Side-chain swaps in a minibinder against a bacterial HTH arsR-type domain-containing protein

The starting design was a 63-residue minibinder that laid two helices against a bacterial HTH arsR-type domain-containing protein. All structures here were computed, and each swap's effect on binding was inferred from those predictions rather than measured.

Target sequence, possibly one domain of the protein: MRNKKNETVTLKQGDKDIQLDYADLRKAVLVLRAVNHKLRQRIIDLLEDSDTMTVTDIYIKLRLEQSVASQHLAILRRAGVVITERQGKFIYYSLDRNRLGQISQLVEDLAG

Starting design: HLTKEEALKIYQAILNGLSEFEDIIDATKDEETKEEYIKEYDKYVEIIFDELVELLKIILKNN

The binder's first helix made mostly polar contacts with target N36, H37, R40 and H72. Its second helix set F49, L52, V53 and L56 against a hydrophobic stretch that included target L25, V29, L30 and L32. Each design below was built on, and compared with, the best one up to that point, called the reference.

Design 1 was D26L+K57R. Binder D26 had rested on target V68 and hydrogen-bonded to H72. Binder K57 had formed a salt bridge with target E7, bonded to the backbone of target K4 and lain across V9 and L25. Computed binding went down. The leucine only grazed the target, and the arginine kept the packing but neither polar link. Lost polar contacts at either site could explain the drop, and neither swap was kept.

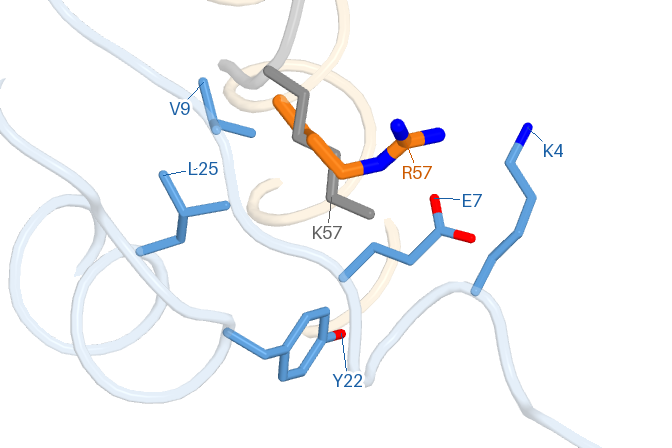
K57R beside target K4, E7, V9 and L25, with the old side chain gray, the new one orange and target residues blue. The close-ups each come from a single predicted structure, whose polar contacts are dashed; a bond that most other predictions lack is treated as absent in the text.

Design 2, L52V+L56E, changed two binder leucines, the first touching target V29 and the second target L25 and L32. The pair was predicted to weaken binding greatly. No reliable pose emerged. Burying a charge against target leucines was a likely cause, though the shorter valine may have contributed.

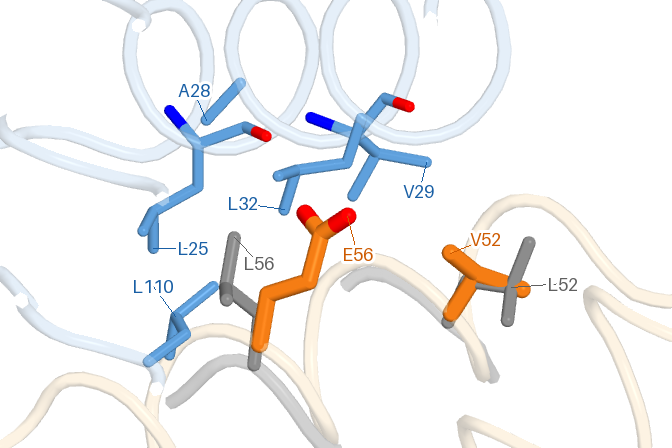
L52V+L56E laid onto the earlier design's pose, near target L25, V29 and L32.

Design 3 combined N16D+K57I. Binder N16 had hydrogen-bonded to target N36, while K57 had reached target K4, E7, V9 and L25. Computed binding went up, and this became the reference. D16 kept the bond to target N36, and I57 stayed on target V9 and L25 without the lysine's polar links. Nearby, binder L60 gained target L11 and L110, and binder N63 bonded to the backbone of target D109. The binder's C-terminal end may have settled more closely, but neither swap could be credited alone.

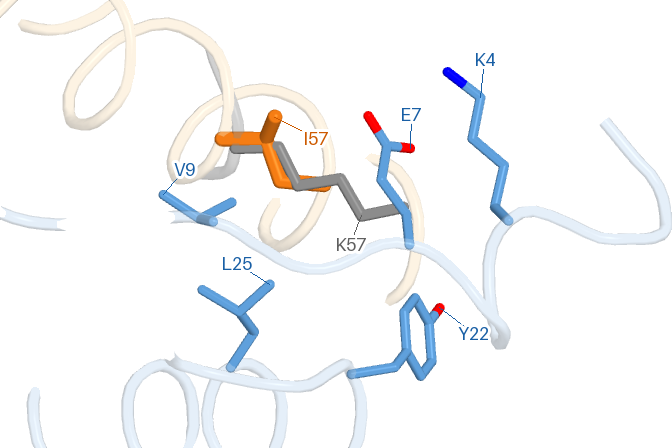
K57I with target K4, E7, V9 and L25.

Design 4 introduced E22W+V53L. Binder E22 had leaned on target H37 and formed a salt bridge with R40, while V53 had sat among target Y22, R26 and V29. Computed binding fell sharply, and the binder could not be placed with confidence. The missing charge pair, extra bulk at either site, or both could have been responsible.

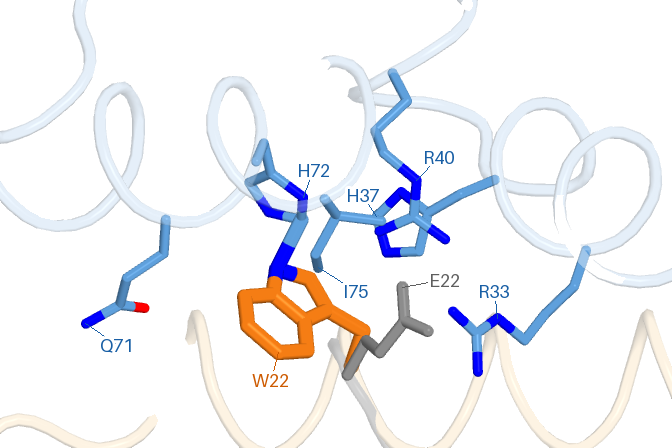
E22W among target R33, H37, R40 and H72.

Design 5 was K4M+Q12N. Binder K4 had only brushed the target's C-terminus, and Q12 had hydrogen-bonded to target N36. Predicted binding stayed about level, so the reference stood. Neither new residue held a steady contact, and binder L15 lost its packing against target L32. The Q12 bond seemed dispensable, perhaps because other binder residues also held target N36.

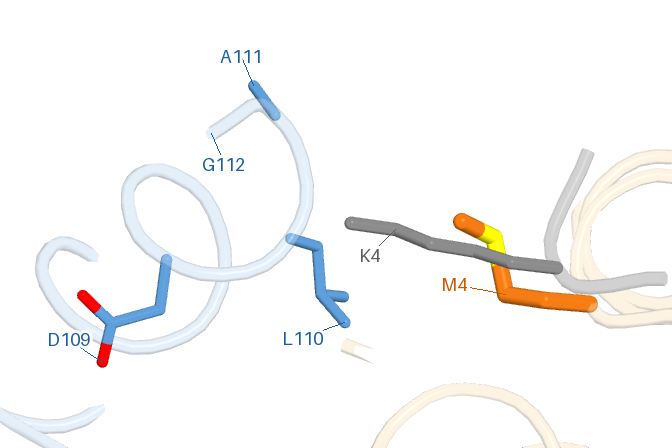
Binder K4M near target D109, L110, A111 and G112.

Design 6 made the single swap Y11F, where the binder's tyrosine had lain against target L32. It was predicted to strengthen binding, and it joined N16D+K57I in the reference. The phenylalanine touched the same leucine, so the contacts did not explain the gain. Possibly a ring without a hydroxyl suited this nonpolar spot because it had no polar group to strip of water.

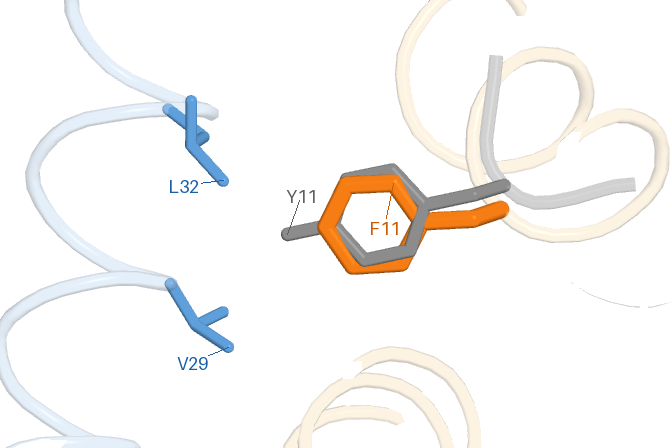
Y11F next to target V29 and L32.

Design 7, S19D, replaced a binder serine that had hydrogen-bonded to both the backbone and the side chain of target N36. Computed binding hardly moved, and the swap was not kept. The aspartate retained a bond to target N36 and added packing against H37, while the backbone of binder L15 lost its bond to N36. Gains and losses may have cancelled.

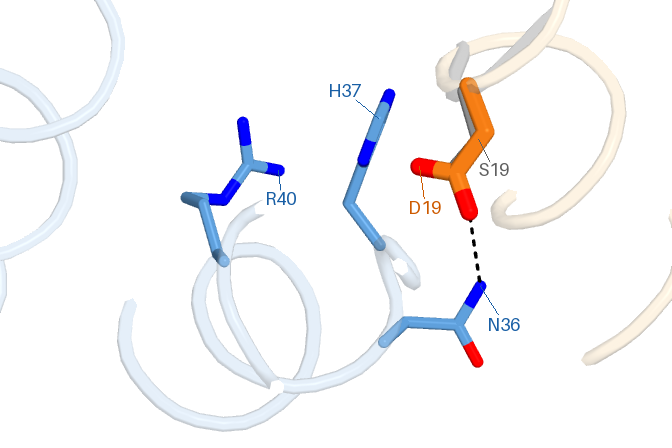
S19D with target N36, H37 and R40.

Design 8 was I10K, at a binder position with no lasting target contact. There was essentially no change in predicted binding, and the reference kept I10. The lysine found no steady partner either, as would be expected outside the interface.

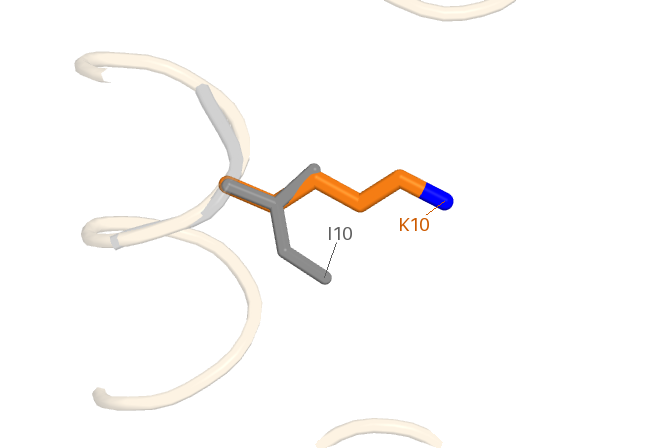
I10K, with no target residue close enough to draw.

Design 9 carried E22V alone, replacing the binder glutamate that met target H37 and R40. Computed binding went down steeply. Valine still touched target H37, but the salt bridge was gone and the pose shifted. Binder Q12 and Y41 lost their hydrogen bonds to target N36 and R33, respectively, and binder D26 left target V68. This suggested that the charge pair with target R40 held the wider interface in register.

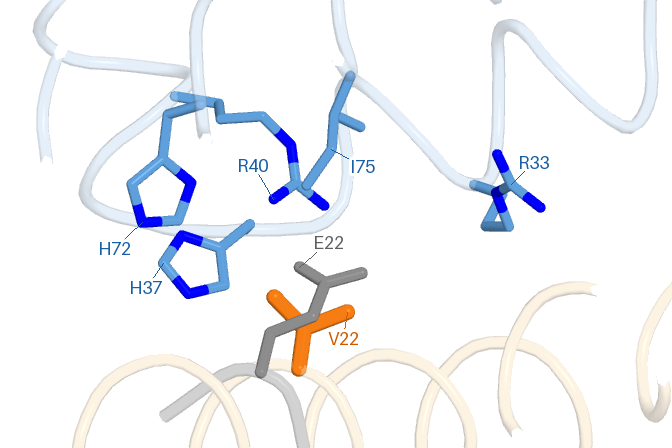
E22V among target R33, H37, R40 and H72.

Design 10 was S19D+D42E. Binder S19 had bonded to target N36, while D42 had no steady target partner. The computed result was about even with the reference, which stayed in place. As in design 7, D19 touched target N36 and H37, and the backbone bond from binder L15 disappeared. E42 remained off the interface and apparently added little.

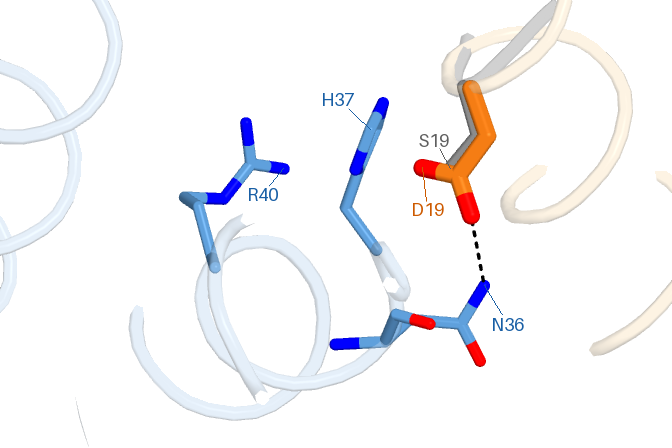
S19D beside target N36, H37 and R40.

Design 11, I57A, shortened the binder side chain lying on target V9 and L25. Predicted binding held roughly steady, and I57 was retained. Alanine scarcely reached those residues, and binder K61 lost target V9, while binder L56 picked up target A28. Isoleucine's packing therefore seemed inessential. The gain in design 3 may have owed more to removing the lysine, or to N16D.

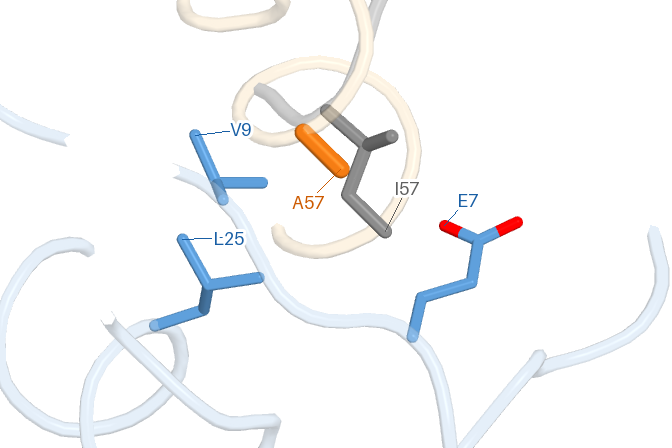
I57A near target E7, V9 and L25.

Design 12 was L15F. Binder L15 had nestled against target L32, R33 and N36, with its backbone bonded to N36. This swap was predicted to weaken binding. Phenylalanine preserved those contacts, but binder Q12 and D16 both lost their hydrogen bonds to target N36. The larger ring may have nudged its neighbors out of reach.

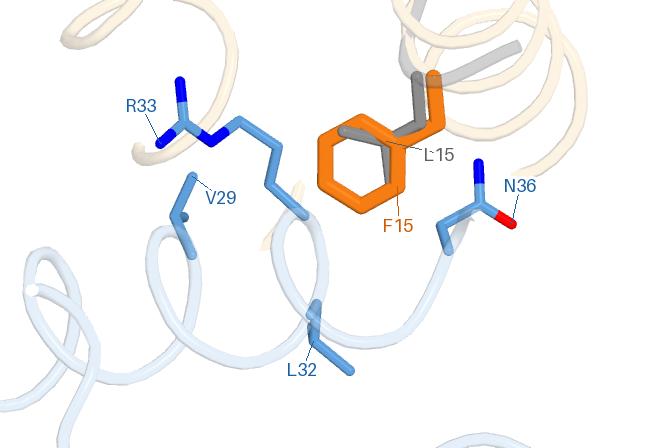
L15F with target V29, L32, R33 and N36.

Design 13 placed V53W where the binder's valine had fitted among target Y22, R26 and V29. Computed binding dropped. Tryptophan kept target Y22 but otherwise lay against target K4, E7 and L25. Binder L18 lost target R33, F49 traded target L30 for Y22, and D50 lost its bond to target Y22. The ring was probably too large for the site, and a new salt bridge from binder E22 to target R33 did not make up for it.

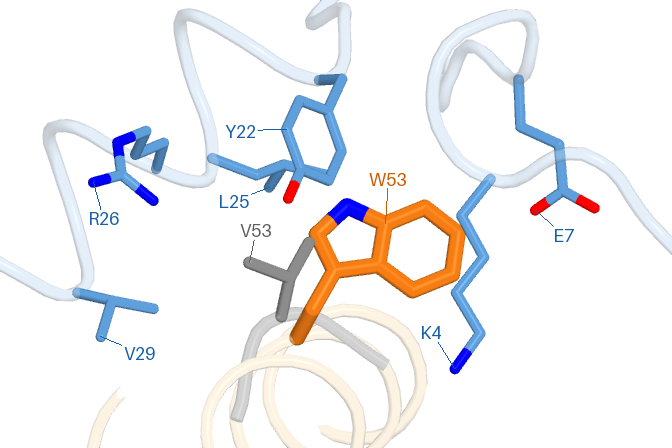
V53W among target K4, E7, Y22, L25, R26 and V29.

Design 14 paired E22Y+E54Q. Binder E22 had engaged target H37 and R40, whereas E54 had only skimmed target Y22. A large fall in computed binding followed, with no dependable pose. Given design 9, losing the salt bridge was the likelier cause, although E54Q was never tested alone.

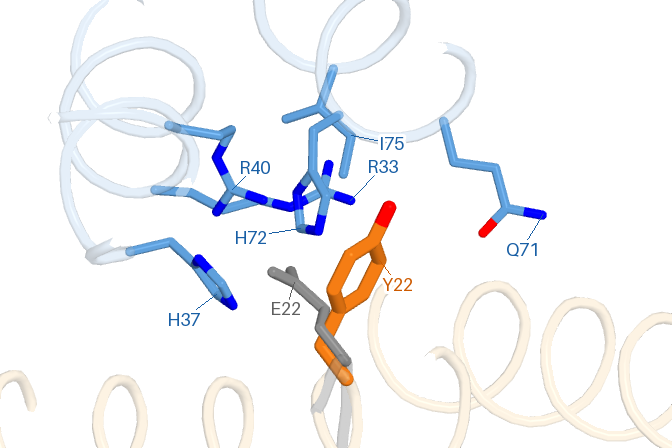
E22Y laid onto the earlier design's pose, near target H37, R40 and H72.

Design 15 was L52Y+L56F, at the binder leucines that had covered target V29 and target L25 and L32, respectively. Binding was predicted to be much weaker. Y52 still touched target V29, and F56 added target A28, V29, L106 and L110, while binder L60 lost target L11. The contacts did not readily explain so large a drop. Crowding by the rings or a poorly placed hydroxyl were possibilities.

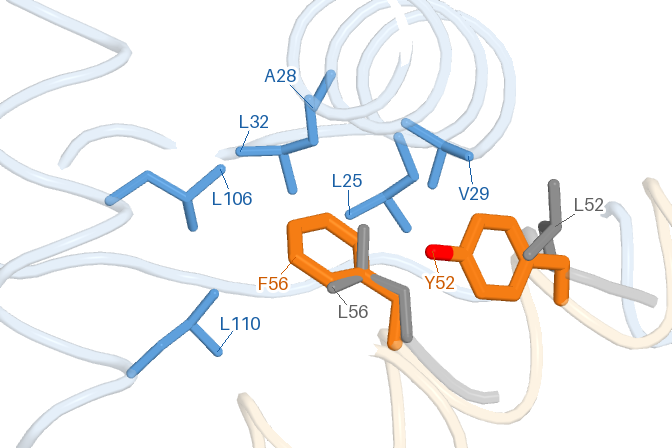
L52Y+L56F with target L25, A28, V29, L32, L106 and L110.

Design 16 made the swaps E22S+I38V. Binder E22 had paired with target R40 and rested on H37, and I38 had made glancing contact with target Q71. Computed binding went far down, and the binder's placement was uncertain. A short, neutral serine could not supply the salt bridge, which probably mattered most, though a share for I38V could not be excluded.

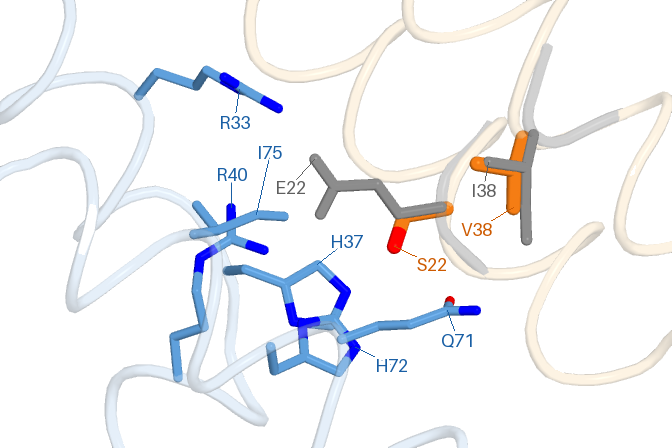
E22S+I38V laid onto the earlier design's pose, near target H37, R40 and Q71.

The best overall was design 6, which carried Y11F+N16D+K57I. It had a confidently modelled interface and was predicted to bind far better than the start.

Final sequence: HLTKEEALKIFQAILDGLSEFEDIIDATKDEETKEEYIKEYDKYVEIIFDELVELLIIILKNN

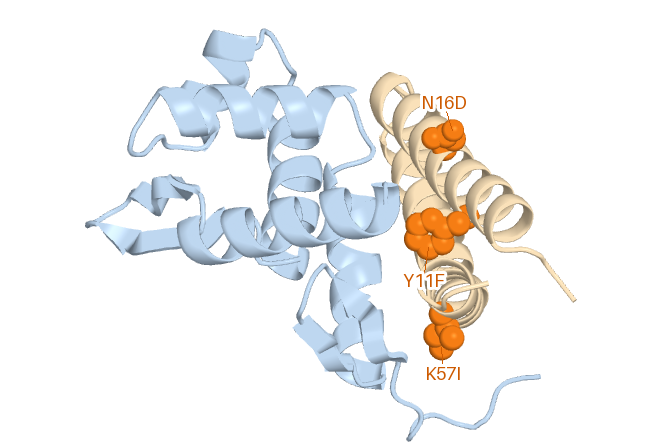
The whole final complex, with the target pale blue, the binder pale orange and side chains that differ from the start as orange spheres.

Above all, the predictions favored a glutamate at binder position 22, facing target R40. Every design that replaced it fared far worse, including the one with no other change. Around target N36, they favored leucine over phenylalanine at binder 15, flanked by hydrogen-bonding side chains at 12, 16 and 19 that tolerated some variation. Binder D23, D26, Y41 and D50 supplied further polar links, though none was tested alone.

Along the target's hydrophobic stretch, the predictions favored phenylalanine over tyrosine at binder 11 and the aliphatic L52, V53 and L56 beside F49. Binder 57 did about equally well as isoleucine or alanine, and swaps at 4, 10 and 42 made little difference. The things to avoid were losing the acid at 22, placing large rings at 15 or 53 and, on the evidence of paired swaps only, bringing charge or aromatic bulk into the 52 and 56 patch, even where it touched more of the target.